The target was a LamB/YcsF family protein from Gammaproteobacteria.

Target sequence: MKATQVDLNADLGEGAPNDRELLQLISSANISCGAHAGDADSIRAALQNAVEFGVVVGAHPSYPDREHMGRRSLDIPINELRDSILRQLKYLCDMASSEGARVCHVKAHGALYNDMATDQALAEKFCDWVREFDTRLTVVGLAGSALLQTARVFGIRTRAEAFVDRRYQTDGTLVPRSQPDALIHDADAAIKQALSIIKHGYLMTVTGQRLSVNAETFCVHGDTPEALLFASRLVTSLREEGIRIAS

Starting minibinder sequence: MKKLEKEIIDLKIKIIQFKAAIKKLEKIMKNPELKEEPPYEYQEYLNQYPIAQHLYKKPIKELKEKLQ

A model of the two together, with the target as the first chain:
């Protein structure tokens, strides 16, 4: 019997205080490219720490909107977005090389991530830019998203992501954070969702319906003590179930 | 001159790649055993097919314009 495996990823280099604690728990890191958060010092520290902990490194590009932390869709000309994304990828890859790290994947941040989950035209542009930049980069995106379907048609390697602490709608989208049912606050319930996705390939939507989900990675957070505690409990539960955490 | 030649080569490569993607998807979608008892990833193939058709048509149109 082969061992069951899952990747755990987290966003680093954004200037948050707990990057090193997260690095002890995760198998891959999404390093800020400087457009939405963080600076040269925080990004370099995240890269150095990822190398120290043996954590796989990826780029975390965004809409170039630091004021809103890349969390709002930015209405700019598509060529301006292209130039920004390519500069962000180059900036991180150059810094990673100087720190002895290789950038292996790209996971968009915030609104860009969410927009590409449903906007096929934007997903097509992003896949074109990623392939133009480096054909070896894996694209990380929401399981079942327009981005991942498009990337697969491009022949780009994909990694499908699910969220264990979020409620899902039956169409496979996440319940918007503005709605009261958006979050799973109970750690045991969130861990149960994670194990169901890994072991059984489904989760239960807000309406109680089974949704098939093929996930290869889960995102964990470390921006609060509660988030770190949950991430630690998730890691413990996965290991107790014989699930290997690796990228 | 050399830039245009590279653009034409790149477009031809895209056409070949997306045509291959279409043929693979058509073979999957036309398999009667898969249609009768579809695996859970079958919907992913159905979703990819129109994307592949769209991505195939774009470089063909662009290539025709560059060759005029």
């Amino acid at each position: 019997m082969k061992a069951t495996q899952v990747d755990l990823n987290a966003d680093l280099g954004e200037g948050a205080p707990n990057d090193r604690e997260l690095l002890q728990l995760i198998s891959s890191a999404n390093i800020s490219c400087g457009a939405h958060a963080g600076d040269a010092d925080s990004i370099r520290a995240a890269l150095q720490n990822a190398v120290e902990f043996g954590v796989v490194v990826g780029a975390h590009p965004s809409y170039p909107d630091r004021e809103h932390m890349g969390r709002r869709s930015l209405d700019i000309p598509i060529n301006e977005l292209r130039d920004s994304i390519l500069r962000q990828l180059k900036y991180l890859c150059d810094m990673a090389s100087s720190e002895g790290a290789r950038v292996c994947h790209v996971k968009a941040h915030g609104a860009l991530y969410n927009d590409m989950a449903t906007d096929q035209a934007l997903a097509e542009k992003f896949c074109d830019w990623v392939r133009e930049f480096d054909t070896r980069l894996t694209v990380v995106g929401l399981a079942g998203s327009a981005l991942l379907q498009t990337a697969r048609v491009f022949g780009i390697r994909t990694r499908a992501e699910a969220f264990v602490d979020r409620r899902y709608q039956t169409d496979g989208t996440l319940v918007p954070r503005s709605q009261p049912d958006a979050l799973i606050h109970d750690a045991d319930a969130a861990i149960k969702q994670a194990l169901s996705i890994i072991k059984h390939g489904y989760l239960m939507t807000v309406t109680g319906q089974r949704l098939s989900v093929n996930a290869e990675t889960f995102c964990v957070h470390g921006d609060t003590p509660e988030a770190l505690l949950f991430a630690s409990r998730l890691v413990t539960s996965l290991r107790e179930e014989g699930i290997r955490i690796a990228s | 001159m050399k830039k245009l030649e590279k653009e034409i080569i790149d477009l031809k490569i895209k056409i070949i790649q997306f045509k291959a993607a279409i043929k693979k998807l058509e073979k999957i979608m036309k398999n009667p055993e898969l249609k009768e008892e579809p695996p859970y990833e079958y919907q992913e193939y159905l979703n990819q097919y129109p994307i592949a058709q769209h991505l195939y048509k774009k470089p063909i149109k662009e290539l025709k314009e560059k060759l005029q």

All structures and effects described here were computed, with each outcome decided by a model's prediction and none by experiment.

## Variant 1: positions 17, 48 and 51

Mutating the binder's glutamine 17 to glutamate, glutamine 48 to arginine and isoleucine 51 to methionine greatly reduced predicted binding relative to the starting design. Gln17, in helix 1, had hydrogen-bonded to target Arg131. In helix 3, Gln48 had hydrogen-bonded to target Gln149 and lain against Arg152 and Val153, while Ile51 had rested on target Gln120, Gln149 and Val153.

The model could not place the variant reliably, so its new contacts were unknown. An arginine at 48 might have been repelled by target Arg152, but the three effects could not be separated. The starting sequence remained the working design.

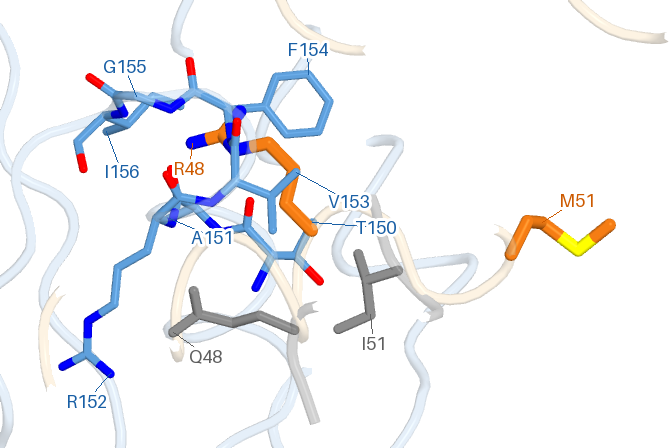
Isoleucine 51 to methionine and glutamine 48 to arginine, overlaid on the earlier pose near target Arg152, Val153 and Phe154, with old side chains gray, new ones orange and target residues blue. Only one of the repeated predictions is pictured each time, with dashes for its possible hydrogen bonds; the text follows the consensus of the predictions, so the two can differ.

## Variant 2: position 55

Changing leucine 55 to asparagine, in binder helix 3, made the design far less likely to bind, by the model. Leu55 had pressed against target Glu124, Val153 and Phe154, the last two forming a hydrophobic patch on a target helix. Asparagine is close to leucine in size, but its amide needs hydrogen-bonding partners that such a patch cannot supply. That mismatch probably explained why no dependable complex emerged, and leucine was kept.

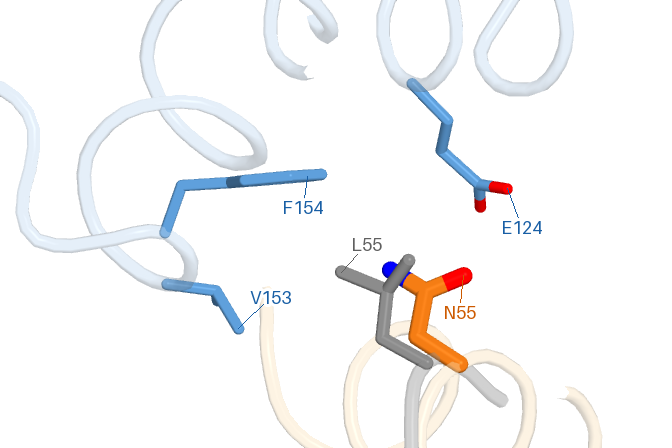
Leucine 55 to asparagine, overlaid on the earlier pose beside target Glu124, Val153 and Phe154.

## Variant 3: position 51

The mutation of isoleucine 51 to histidine was expected to hurt binding severely. The branched hydrocarbon of Ile51 had fitted among target Gln120, Gln149 and Val153, whereas the histidine variant had no well-defined binding mode. A flat, polar ring was presumably a poor match for that space. Ile51 stayed, this time on the evidence of a single mutation.

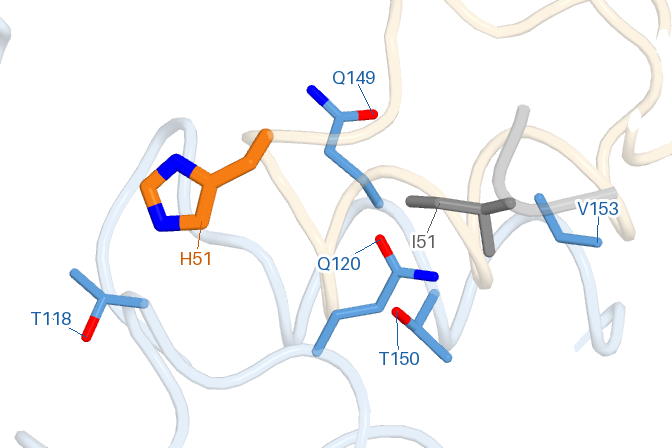
Isoleucine 51 to histidine, overlaid on the earlier pose among target Gln120, Gln149 and Val153.

## Variant 4: position 21

For alanine 21 to lysine, in binder helix 1, the predicted effect was strongly negative. Ala21 had only grazed target Val153, yet with lysine the model lost any clear placement of the binder. A residue that makes little contact can still matter by being small, and a long, charged side chain may have found no room beside the hydrophobic patch. Alanine was retained.

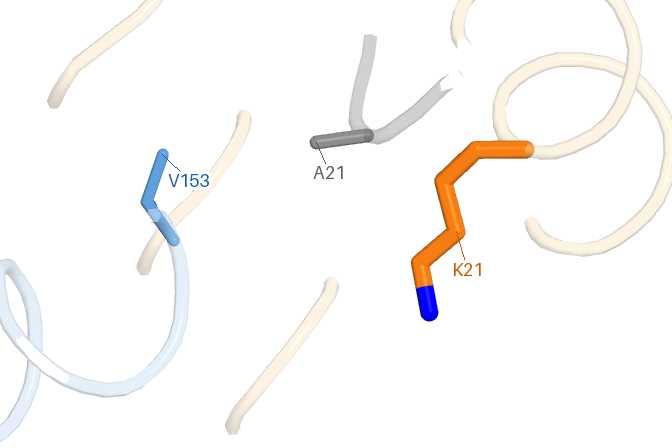
Alanine 21 to lysine, overlaid on the earlier pose next to target Val153.

## Variant 5: position 18

Predicted binding fell sharply when phenylalanine 18 was changed to arginine. From binder helix 1, Phe18 had covered target Val153 and Phe154, the same pair that Leu55 reached from helix 3. The variant gave no trustworthy complex. Arginine can stack on aromatic rings, but here it would likely have traded good nonpolar packing for a partly buried charge, and it was not adopted.

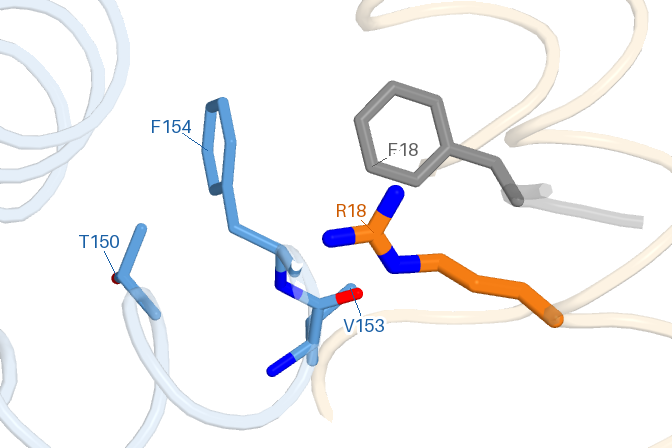
Phenylalanine 18 to arginine, overlaid on the earlier pose by target Val153 and Phe154.

## Variant 6: positions 18, 48 and 51

Together, phenylalanine 18 to leucine, glutamine 48 to histidine and isoleucine 51 to phenylalanine left the binder much less likely to bind in the model. All three original residues had touched target Val153, and Gln48 had also formed its hydrogen bond to target Gln149. No new contacts could be assigned with confidence.

Positions 18 and 51 remained hydrophobic, but one shrank and the other grew. Shape may therefore have mattered as well as hydrophobicity, although the histidine alone could have caused the loss. The working design did not change.

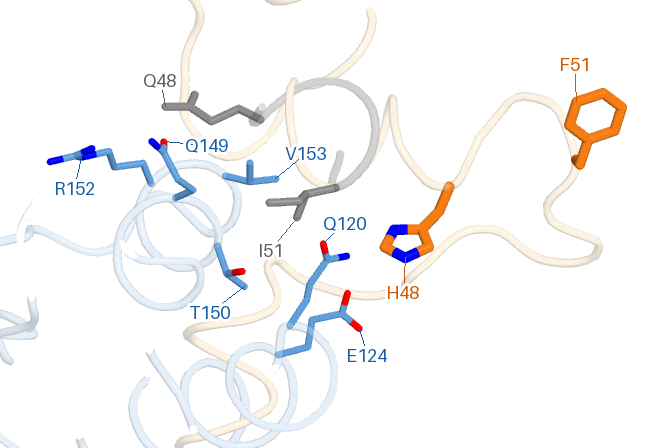
Isoleucine 51 to phenylalanine and glutamine 48 to histidine, overlaid on the earlier pose near target Gln120, Gln149, Arg152 and Val153.

## Variant 7: positions 18, 55 and 58

The combination of phenylalanine 18 to tryptophan, leucine 55 to aspartate and lysine 58 to serine had a large negative predicted effect. Phe18 and Leu55 had shared the target's hydrophobic patch, and Lys58, in helix 3, had made a salt bridge with target Glu124.

The variant's position on the target was uncertain. Aspartate would have brought a negative charge near Glu124 just as the compensating lysine was removed, and tryptophan might have crowded the patch. Any of these changes could have been responsible, and none was kept.

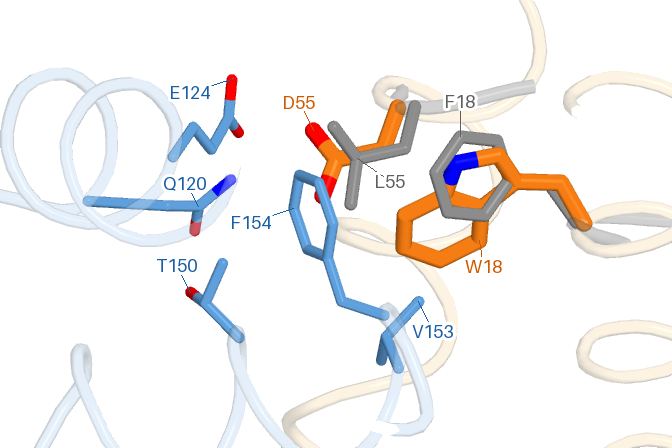
Leucine 55 to aspartate and phenylalanine 18 to tryptophan, overlaid on the earlier pose facing target Glu124, Val153 and Phe154.

## Variant 8: position 14

Mutating lysine 14 to glutamate, in binder helix 1, was expected to hurt binding greatly. Lys14 had formed a salt bridge with target Asp128, and reversing its charge left the model without a credible complex. The simplest inference was that the ion pair mattered, with repulsion between two carboxylates perhaps adding to its loss. Lysine remained.

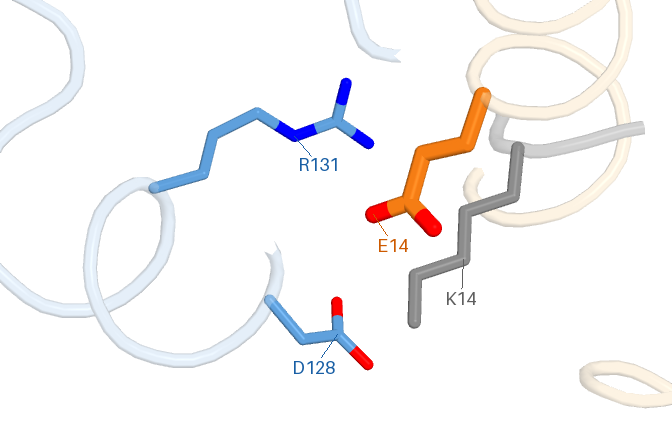
Lysine 14 to glutamate, overlaid on the earlier pose near target Asp128 and Arg131.

## Variant 9: positions 16, 17 and 37

Mutating isoleucine 16 to valine, glutamine 17 to methionine and glutamate 37 to lysine improved predicted binding. Neither position 16, in helix 1, nor position 37, in helix 2, contacted the target consistently before or after. Position 17 exchanged its hydrogen bond to target Arg131 for packing against Arg131 and Phe154, plausibly extending the binder's cover of the hydrophobic patch.

Nearby, binder Asp10 gained a salt bridge with target Arg131. Like charges also drew close, with Asp10 near target Asp128 and binder Lys14 near Arg131. Methionine offered the most direct explanation for the gain, but its effect was not isolated. All three mutations entered the working design.

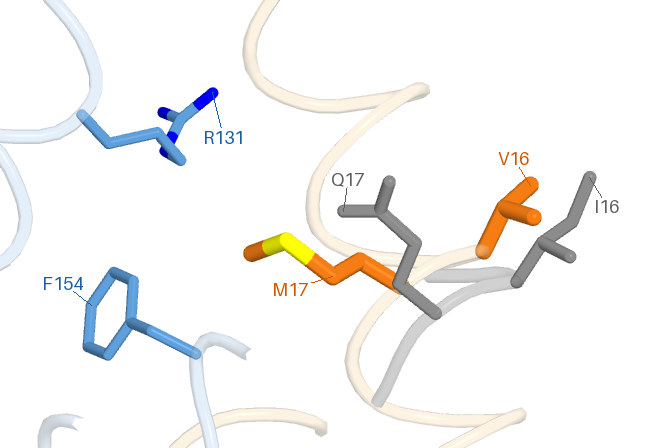
Glutamine 17 to methionine and isoleucine 16 to valine, shown with target Arg131 and Phe154.

## Variant 10: position 25

With leucine 25 changed to tyrosine, in binder helix 1, predicted binding was greatly reduced from that of the new working design. Leu25 had made no persistent target contact, and the variant could not be positioned with any certainty, so contacts did not explain the result. The bulky ring may have disturbed the binder's own packing or its approach to the target. Leucine was kept.

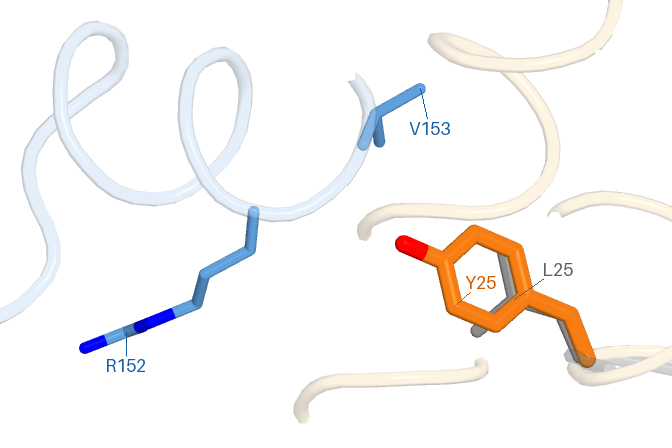
Leucine 25 to tyrosine, overlaid on the earlier pose with target Arg152 and Val153.

## Variant 11: position 40

By the model, tyrosine 40 to lysine made binding much less likely. Tyr40, in binder helix 3, had reached a target loop apart from the hydrophobic patch, lying against Asn214 and hydrogen-bonding to the backbone of Val213 and Asn214. The lysine variant had no reliable bound arrangement. Lysine can donate hydrogen bonds, but it lacks the rigid, broad ring that probably helped seat this part of the binder. Tyr40 was retained.

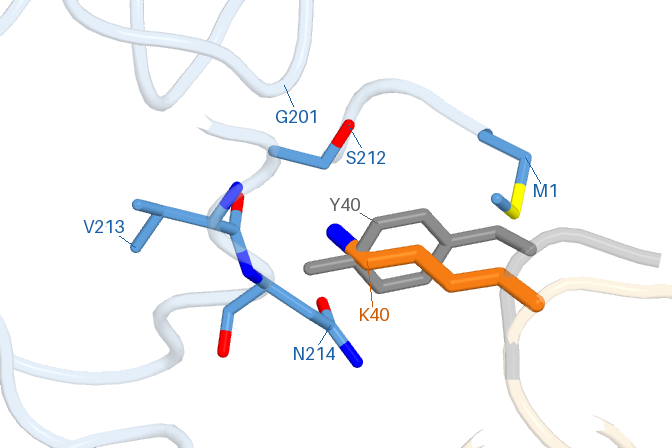
Tyrosine 40 to lysine, overlaid on the earlier pose beside target Ser212, Val213 and Asn214.

## Variant 12: positions 14, 17 and 48

Changing lysine 14 to methionine, methionine 17 to leucine and glutamine 48 to leucine had a strongly negative predicted effect. In the working design, Lys14 had paired with target Asp128 and lain along Arg131, Met17 had touched target Arg131 and Phe154, and Gln48 had rested against target Gln149, Arg152 and Val153.

The resulting complex was too uncertain to interpret. Removing the Lys14 salt bridge was a plausible cause, consistent with variant 8, though either leucine might also have fitted poorly. This more hydrophobic set of residues was discarded.

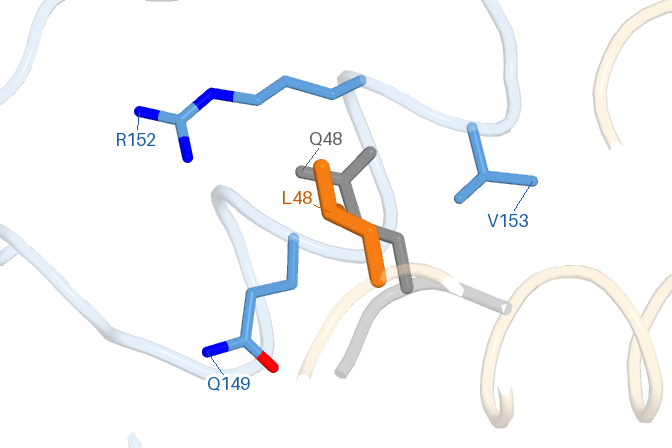
Glutamine 48 to leucine, shown with target Gln149, Arg152 and Val153.

## Variant 13: position 59

Proline 59 to serine, in binder helix 3, was expected to help binding. Neither residue made lasting contact with the target, so the contacts gave no reason for the gain. Proline restricts the backbone and lacks an amide hydrogen, and serine may have let the stretch carrying His54, Leu55 and Lys58 settle more favorably. Ser59 joined the working design.

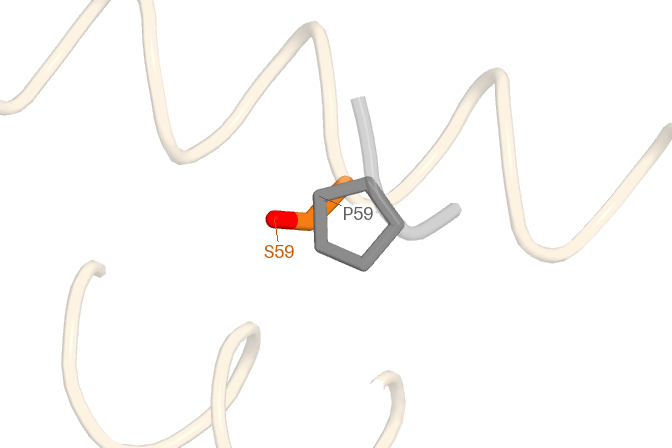
Proline 59 to serine, with no target residue near enough to be drawn.

## Variant 14: positions 14, 41 and 51

Predicted binding was reduced steeply by lysine 14 to tyrosine, glutamate 41 to aspartate and isoleucine 51 to proline. Lys14 had supplied the salt bridge to target Asp128, Glu41 in helix 3 had merely brushed target Asn214, and Ile51 had nestled against target Gln120, Gln149 and Val153.

The model found no convincing placement. Tyrosine could not preserve the ion pair, and proline could have both distorted the helix and removed packing. Their shares of the loss were unknown, as was that of aspartate, and the working design stood.

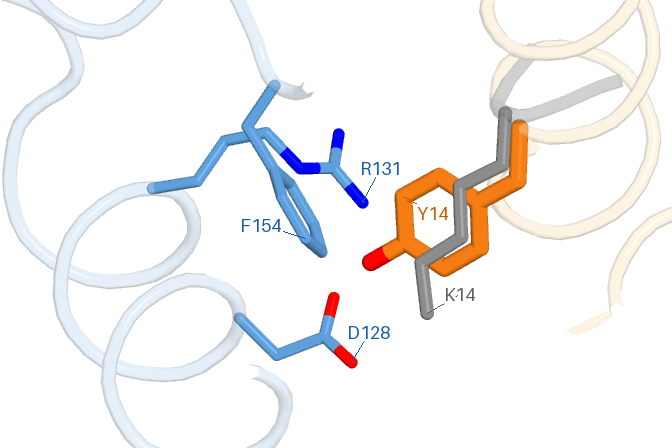
Lysine 14 to tyrosine, overlaid on the earlier pose near target Asp128, Arg131 and Phe154.

## Variant 15: position 38

Changing proline 38 to lysine, in the binder loop before helix 3, made the design more likely to bind, according to the model. Position 38 had no sustained target contact with either side chain. However, nearby Tyr40 gained packing against target Ser212 and Val213, along with a hydrogen bond to the Asn214 backbone, a bond also seen in an earlier working design. A more flexible loop may have allowed the tyrosine to sit more closely. Lys38 was carried forward.

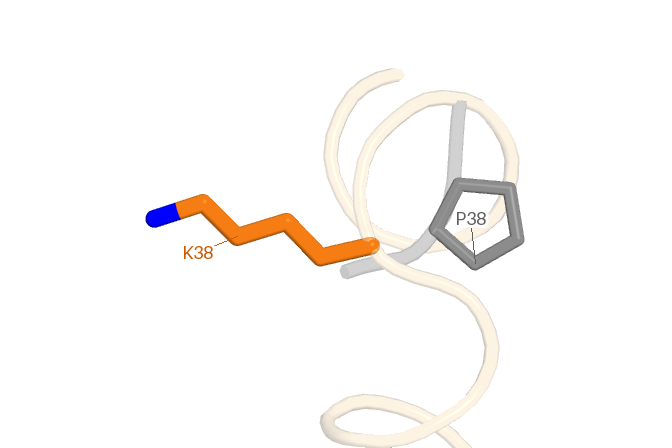
Proline 38 to lysine, with no target residue within drawing range.

## Variant 16: position 52

The predicted effect of alanine 52 to lysine, in binder helix 3, was large and negative. The methyl group of Ala52 had sat directly against target Val153, and the variant yielded no dependable complex. As at position 21, there was probably too little space for a long, charged side chain. The working design kept alanine.

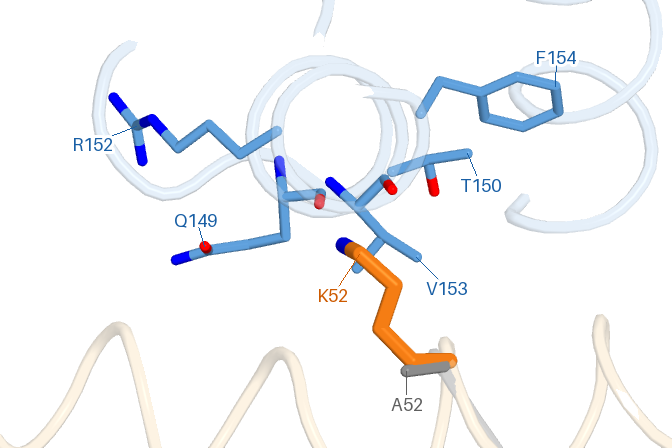
Alanine 52 to lysine, overlaid on the earlier pose near target Gln149, Arg152, Val153 and Phe154.

## Variant 17: positions 18, 51 and 52

Mutating phenylalanine 18 to aspartate, isoleucine 51 to leucine and alanine 52 to arginine was expected to hurt binding substantially. The original side chains had all converged on target Val153, with Phe18 also meeting Phe154 and Ile51 meeting Gln120 and Gln149.

The variant's binding mode was unresolved. Placing charges at 18 and 52 probably spoiled the nonpolar contact, in keeping with variants 5 and 16. The conservative leucine could not be judged in such company, and all three mutations were dropped.

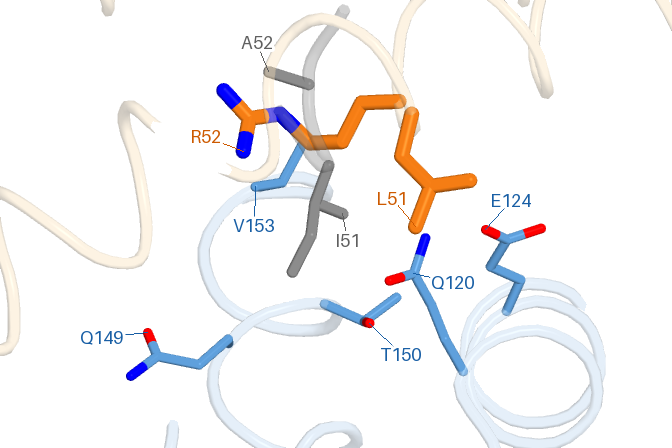
Isoleucine 51 to leucine and alanine 52 to arginine, overlaid on the earlier pose near target Gln120, Gln149 and Val153.

## Variant 18: position 44

Predicted binding was essentially unchanged by glutamate 44 to alanine, in binder helix 3. Glu44 had formed a salt bridge with target Arg152, whereas alanine made only glancing contact with target Gln149. The ion pair apparently contributed little, perhaps because water competed for both charges or because alanine's preference for helices offset the loss. With no clear gain, Glu44 stayed.

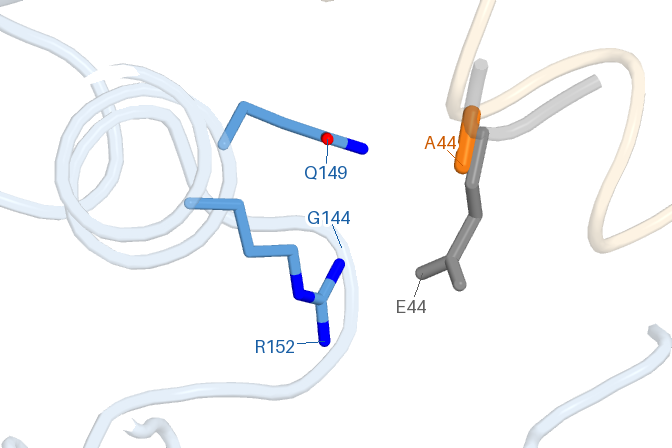
Glutamate 44 to alanine, shown with target Gly144, Gln149 and Arg152.

## The final design and the target's preferences

The best design overall was variant 15, which carried isoleucine 16 to valine, glutamine 17 to methionine, glutamate 37 to lysine, proline 38 to lysine and proline 59 to serine. Its interface was modelled with confidence, and its predicted binding was greatly improved over the start.

Final sequence: MKKLEKEIIDLKIKIVMFKAAIKKLEKIMKNPELKEKKPYEYQEYLNQYPIAQHLYKKSIKELKEKLQ

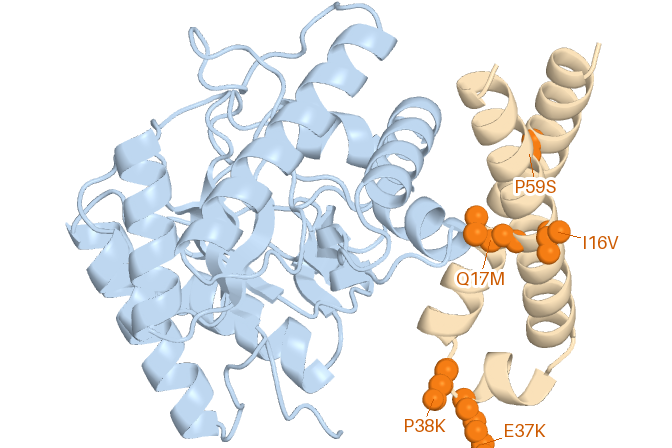
The whole final complex, with the target pale blue, the binder pale orange and side chains that differ from the start as orange spheres.

The predictions favored a closely fitted, nonpolar cover over target Val153 and Phe154. The binder provided it with aromatic Phe18, aliphatic Ile51 and Leu55, and small alanines at 21 and 52. Met17 added to this cover, although it was tested only alongside other mutations.

Around that patch, the predictions favored a positive residue at binder position 14 for target Asp128 and a tyrosine at 40 for target Ser212 to Asn214. The final model also paired binder Asp10 with target Arg131, Gln48 with target Gln149, and both His54 and Lys58 with target Glu124, but none of these was tested alone. The salt bridge from binder Glu44 to target Arg152 appeared dispensable. Outside the contact surface, replacing the prolines at 38 and 59 was expected to help.

The changes to avoid, by these predictions, were polar or charged side chains at binder positions 18, 51 and 55, long charged ones at 21 and 52, charge reversal at 14, loss of the tyrosine at 40 and a bulky ring at 25.